Side-chain preferences of a nanobody against a DUF2892 protein

The nanobody covers a mostly helical surface of a bacterial DUF2892 domain-containing protein, where charged and hydrophobic side chains lie side by side. All structures and outcomes here are computed predictions, not measurements.

Target sequence: MNSPNRADATISAADRVRRSTPSHSNVEIDRQTDRNIRRYIGASREAILARIHQLDKEWDIERVIEVNASSLALTGLVLGLTVDKRWFALSGTVLSFLLQHGLQGWCPPVPILRRLGFRTRREIDREKYALKAYLT

Starting nanobody: EVQLVESGGGLVQPGGSLTLSCAASGFTLDYWLTAWYRQAPGKKRELVAGIFNDGETKYDDSVKGRFTISRDNAKNSVYLQMNSLRAEDTAVYYCARFTLSEYDPGSLVWGQGTLVTVSS

A model of the two together, with the target as the first chain:
Amino acid sequence: MNSPNRADATISAADRVRRSTPSHSNVEIDRQTDRNIRRYIGASREAILARIHQLDKEWDIERVIEVNASSLALTGLVLGLTVDKRWFALSGTVLSFLLQHGLQGWCPPVPILRRLGFRTRREIDREKYALKAYLT
Amino acid sequence: EVQLVESGGGLVQPGGSLTLSCAASGFTLDYWLTAWYRQAPGKKRELVAGIFNDGETKYDDSVKGRFTISRDNAKNSVYLQMNSLRAEDTAVYYCARFTLSEYDPGSLVWGQGTLVTVSS
């Protein structure tokens, strides 16, 4: 009875990563999130709060992309100025991928990061809210 | 809107058995876990057993092998079979039901509790 297209209609712009991810990667991320939630049923209040703190510190996929792209672009700039101007191509390529991500919600590193299990902030917060329910 | 009613509590001798039931009234729930908790006087409420929507069960180590949680979807009820009861099992037992969906934060519905006393 429920349509997949209805769920897609409620996805925020920040979840463009989820929309552009192959479904098997999303399913595996969701399964791991469910296992994490189940692990903490019956845990002490202190353990649950510590996990929530870890989740608040967890880097979402957008932050990982931004930090890695910025670091590589700066590396290419520095090496282009100090070693060989061909290194500017690294900066140009990485910044082009970052622009593509900003416009489309996808760039070549996204499928790899999703297979490695990097989550969107919404996906991380889903785990956090489930753990908060255990504390009530 | 949604109510959970526990029943089956009472006085039982050590080594005895008791079956608790948790009936959900008048509703269709989007839930993923039904669990039993207990609270002894002066102690924190602790998990006893849980049954997930896929049928997987989890037990606290102190009750593993003695208690069995089960579900009857036709009656919209969850049961806790307690065998080989001990004095330390004396507590008020609460049924709880958890919802979790892609669009809602997790939420919790509690029953009123049923007292189980294990005493000679």

Numbering is sequential along each chain, not by an antibody scheme. Each variant mutates the best nanobody so far, called the working design, and is compared with it.

The first variant combines L33M, F52Q and P105H, one in each binding loop, replacing residues that rest on target I41, R38 and Y129, respectively. The prediction is a large loss in affinity. No reliable binding pose emerges, so contacts cannot identify the cause.

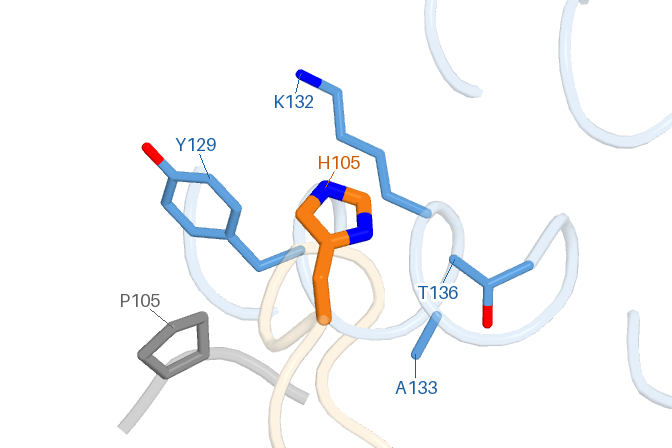
P105H overlaid on the earlier pose near target Y129 and A133, with the old side chain gray, the new one orange and target residues blue. Dashes in these pictures mark polar contacts in a single prediction; the text counts only contacts that most of the models share.

D54W, S101W and P105T replace an aspartate salt-bridged to target R38, a serine grazing target R126 and the proline on target Y129. The model estimates that binding is greatly diminished. The nanobody's placement is uncertain, though losing the charge opposite target R38 may contribute.

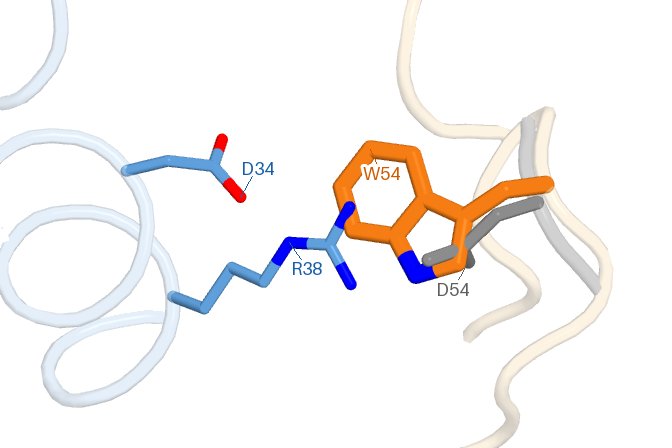
D54W overlaid on the earlier pose near target D34 and R38.

L33F, E56W and L108Q alter the leucine on target I41, the other acid paired with target R38 and the leucine on target T136. This variant is predicted to bind far worse than the working design. It has no dependable pose, so crowding by the larger rings is only a conjecture.

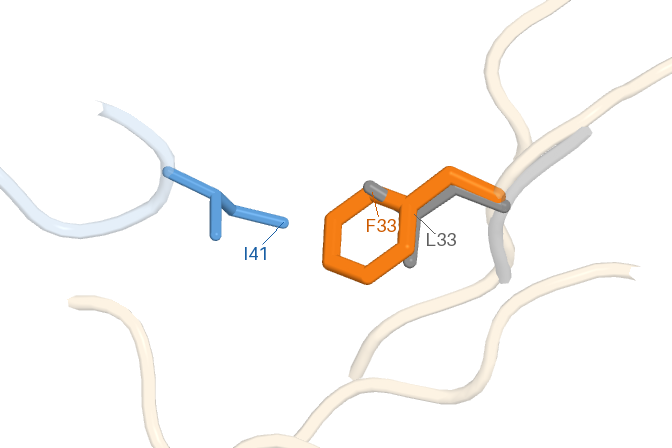
L33F overlaid on the earlier pose beside target I41.

F52L and E56D shorten side chains that meet target R38, while L100D replaces a leucine lying against target R126. Computed affinity falls sharply. With no credible complex to inspect, the loss cannot be apportioned, and the starting nanobody remains the working design.

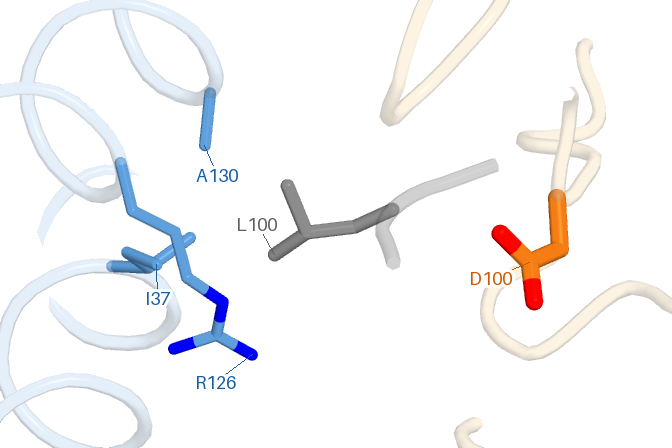
L100D overlaid on the earlier pose near target I37, R126 and A130.

L100Q, D104L and P105W all lie in the third binding loop, CDR3, where the leucine meets target R126, the aspartate has no stable partner and the proline meets target Y129. The model estimates stronger binding, and this becomes the working design. In a shifted pose, binder W105 lies against target R126 and A130, while Q100 and L104 of the binder make no lasting contact. The broad indole may cover this helix better than proline, although its effect is not isolated.

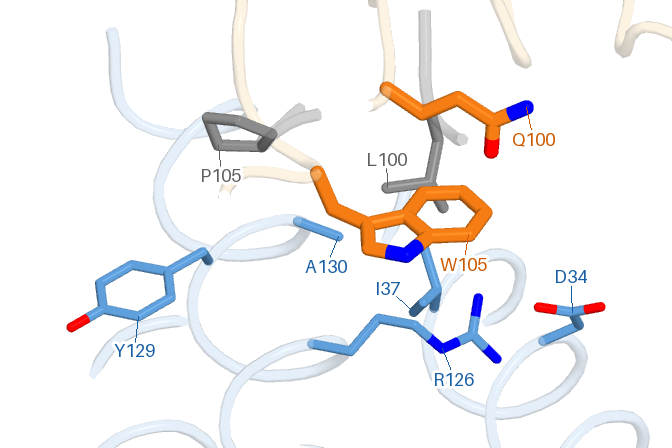
P105W and L100Q with target R126, Y129 and A130.

L29F and S101W change residues without stable target contacts, and G106S replaces a glycine skimming target Y129, A130 and A133. Predicted binding is better, and all three are carried forward. Binder S106 settles on target A130, and the pose moves so that binder Y103 hydrogen-bonds to target R18 and D30. Neither new aromatic residue engages the target steadily, which suggests a gain through loop shape.

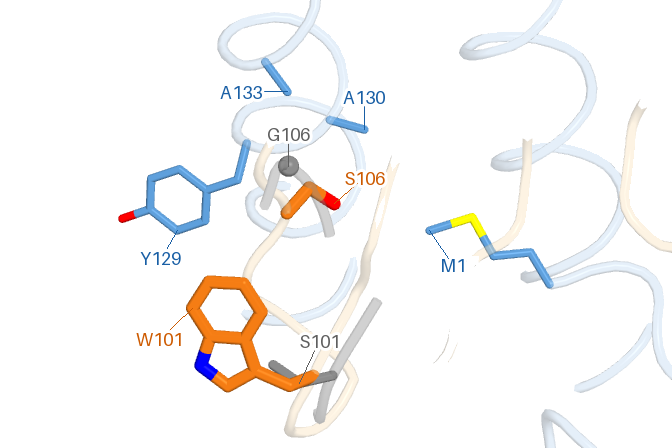
G106S and S101W with target M1, Y129, A130 and A133.

W32Y, F98Y and L104N affect the tryptophan on target I37, the phenylalanine on target A133 and Y134, and a leucine now spanning target R122, D125, R126 and Y129. The result is a loss in modelled affinity. Binder Y32 hydrogen-bonds to target D34 and binder Y98 to the backbone of target A130, but the asparagine disengages as the pose shifts. The added polar bonds may not repay the lost packing.

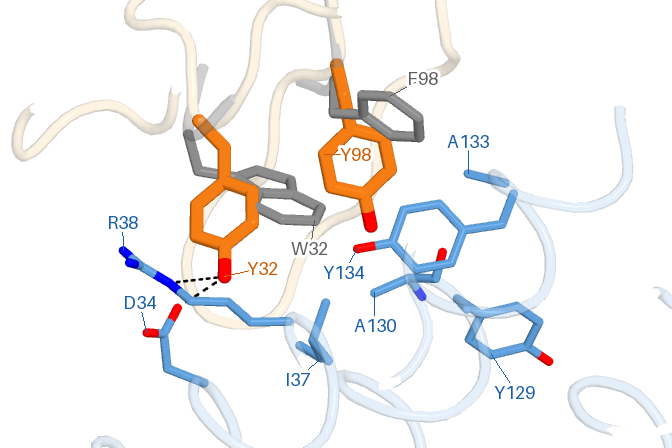
W32Y and F98Y with target D34, I37, A130 and A133.

D54G, F98Y and S107Y change an acid paired with target R38, the ring on target A133 and Y134, and a serine brushing target A133. By the model's estimate, binding weakens greatly. The pose moves, and although both tyrosines keep their predecessors' contacts, glycine loses the salt bridge, making it the likeliest cause.

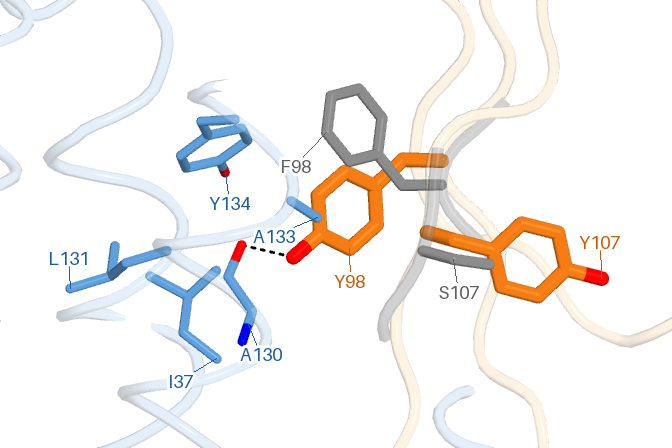
F98Y and S107Y with target A130, A133 and Y134.

L104Y, S106G and L108R replace the leucine along the target helix from R122 to Y129, the serine on target A130 and a leucine just reaching target A133 and T136. The variant is predicted to bind about as well as the working design, which is retained. Binder R108 hydrogen-bonds to the backbone of target Y134 and T136, but binder Y104 finds no steady partner and binder Y103 loses its hydrogen bonds. Gains and losses may cancel.

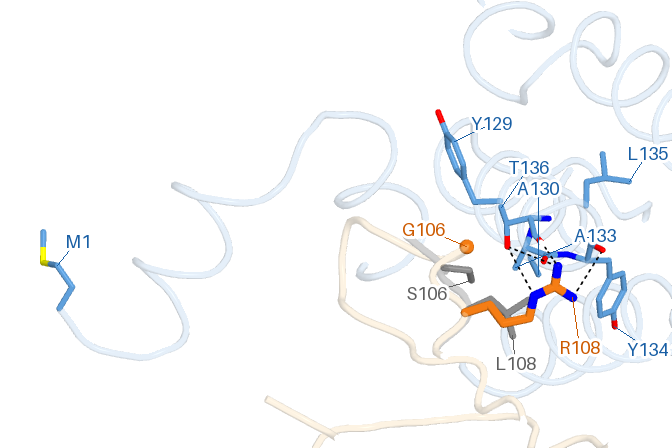
L108R and S106G with target A130, Y134 and T136.

L108R alone replaces that same leucine at the edge of target A133 and T136. Predicted affinity rises, and the mutation joins the working design. The arginine again bonds to the backbone of target Y134 and T136, this time with binder Y103 still engaged. Its long, positive side chain probably suits the exposed oxygens at the target's C-terminus, a benefit that L104Y and S106G together apparently offset.

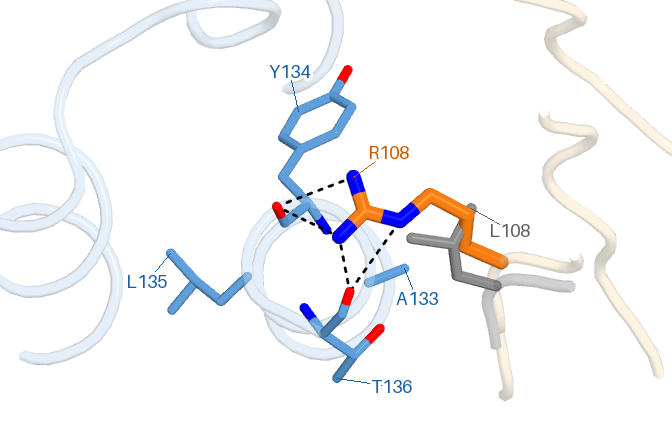
L108R with target A133, Y134, L135 and T136.

F29V, E56D and F98L shrink a residue with no stable contact, an acid paired with target R38 and the ring on target A133 and Y134. The model estimates much weaker binding. The aspartate and leucine keep those partners, yet hydrogen bonds vanish from binder E102 to target R122 and from binder Y103 to target R18. Contacts at the mutated sites do not explain the loss.

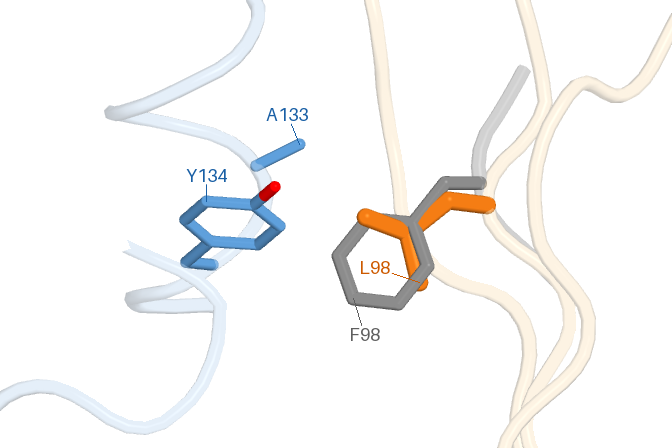
F98L beside target A133 and Y134.

L33G, Y103I and R108S remove the leucine on target I41, the tyrosine bonded to target R18 and D30, and the arginine holding the target's C-terminus. According to the prediction, the variant binds far worse. No pose can be trusted, plausibly because several separate anchors are removed at once.

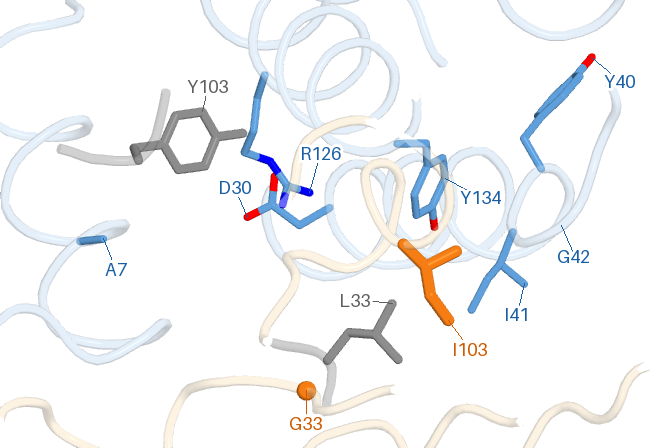
Y103I and L33G overlaid on the earlier pose near target D30, I41 and R126.

L33Q alone puts an amide in place of the leucine against target I41. The computed loss in affinity is large. Glutamine hydrogen-bonds to target Y134, but the pose shifts and binder W32 leaves target I37, A130 and Y134. This hydrophobic patch seems to favor leucine's fit over an extra polar bond.

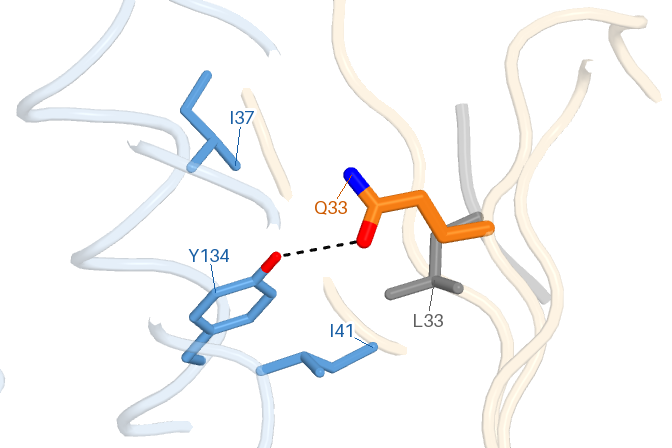
L33Q with target I37, I41 and Y134.

T28L, D30W and F52D change a threonine without steady contact, a binder aspartate grazing target M1 and the ring now resting on target R38 and I41. Estimated binding drops steeply. The model cannot place the nanobody reliably, though a charge beside target I41 is one possible cause.

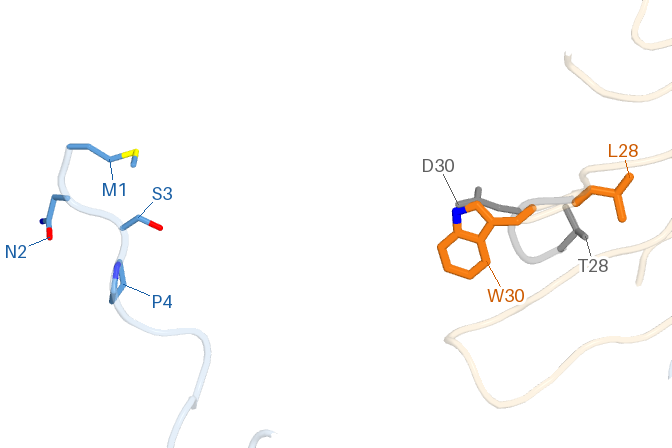
Binder D30W and T28L overlaid on the earlier pose near target M1, N2, S3 and P4.

F29L and R108L restore starting residues, at a site without steady contact and at the target's C-terminus, while L104N replaces the leucine on target R122, D125 and Y129. Binding is predicted to be far worse. The backbone bonds to target Y134 and T136 disappear, the asparagine only brushes target Y129, and the pose shifts. Losing the arginine probably compounds weaker packing along the helix.

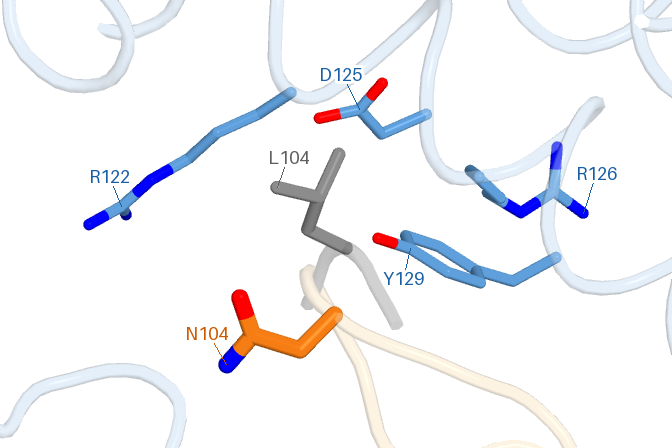
L104N with target R122, D125, R126 and Y129.

F52W, W105G and S106V alter the ring on target R38 and I41, the tryptophan now on target Y129 and the serine on target A130. Modelled affinity declines. Binder W52 keeps the same partners and the valine reaches target Y129 and A133, but glycine makes no lasting contact and binder Y103 leaves target R18 in a shifted pose. Removing the indole may unsettle CDR3.

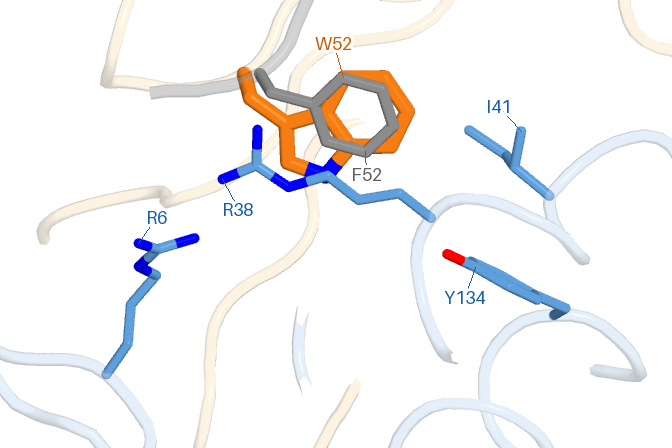
F52W with target R38, I41 and Y134.

The best design overall comes from the single L108R variant and carries L29F, L100Q, S101W, D104L, P105W, G106S and L108R. It is predicted to bind far better than the start, with a confidently modelled interface.

Final nanobody: EVQLVESGGGLVQPGGSLTLSCAASGFTFDYWLTAWYRQAPGKKRELVAGIFNDGETKYDDSVKGRFTISRDNAKNSVYLQMNSLRAEDTAVYYCARFTQWEYLWSSRVWGQGTLVTVSS

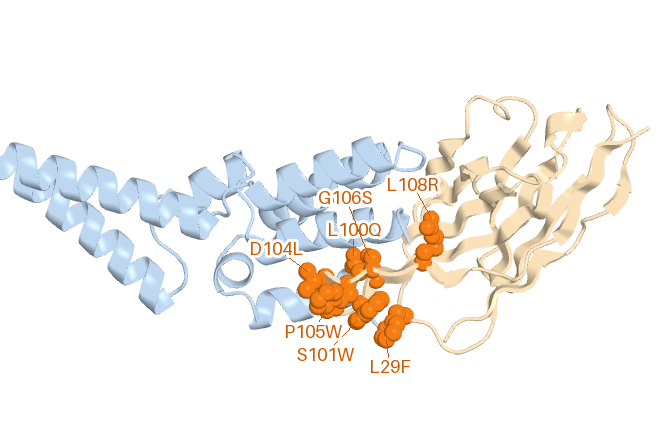
The final complex, with the target pale blue, the binder pale orange and side chains that differ from the start as orange spheres.

The predictions favor a hydrophobic center, with binder W32, L33, F52 and F98 covering target I37, I41, A133 and Y134, flanked by binder acids D54 and E56 at target R38. In CDR3 they favor a tyrosine at 103 bonding to target R18 and D30, leucine and tryptophan at 104 and 105 against target Y129, serine at 106 on target A130, and arginine at 108 reaching the target's terminal backbone. Only the preferences at binder positions 33 and 108 rest on single mutations, and the rest are inferred from combinations. The predictions discourage glutamine at 33 and, less certainly, asparagine at 104, removal of either acid, and trading hydrophobic packing for new hydrogen bonds.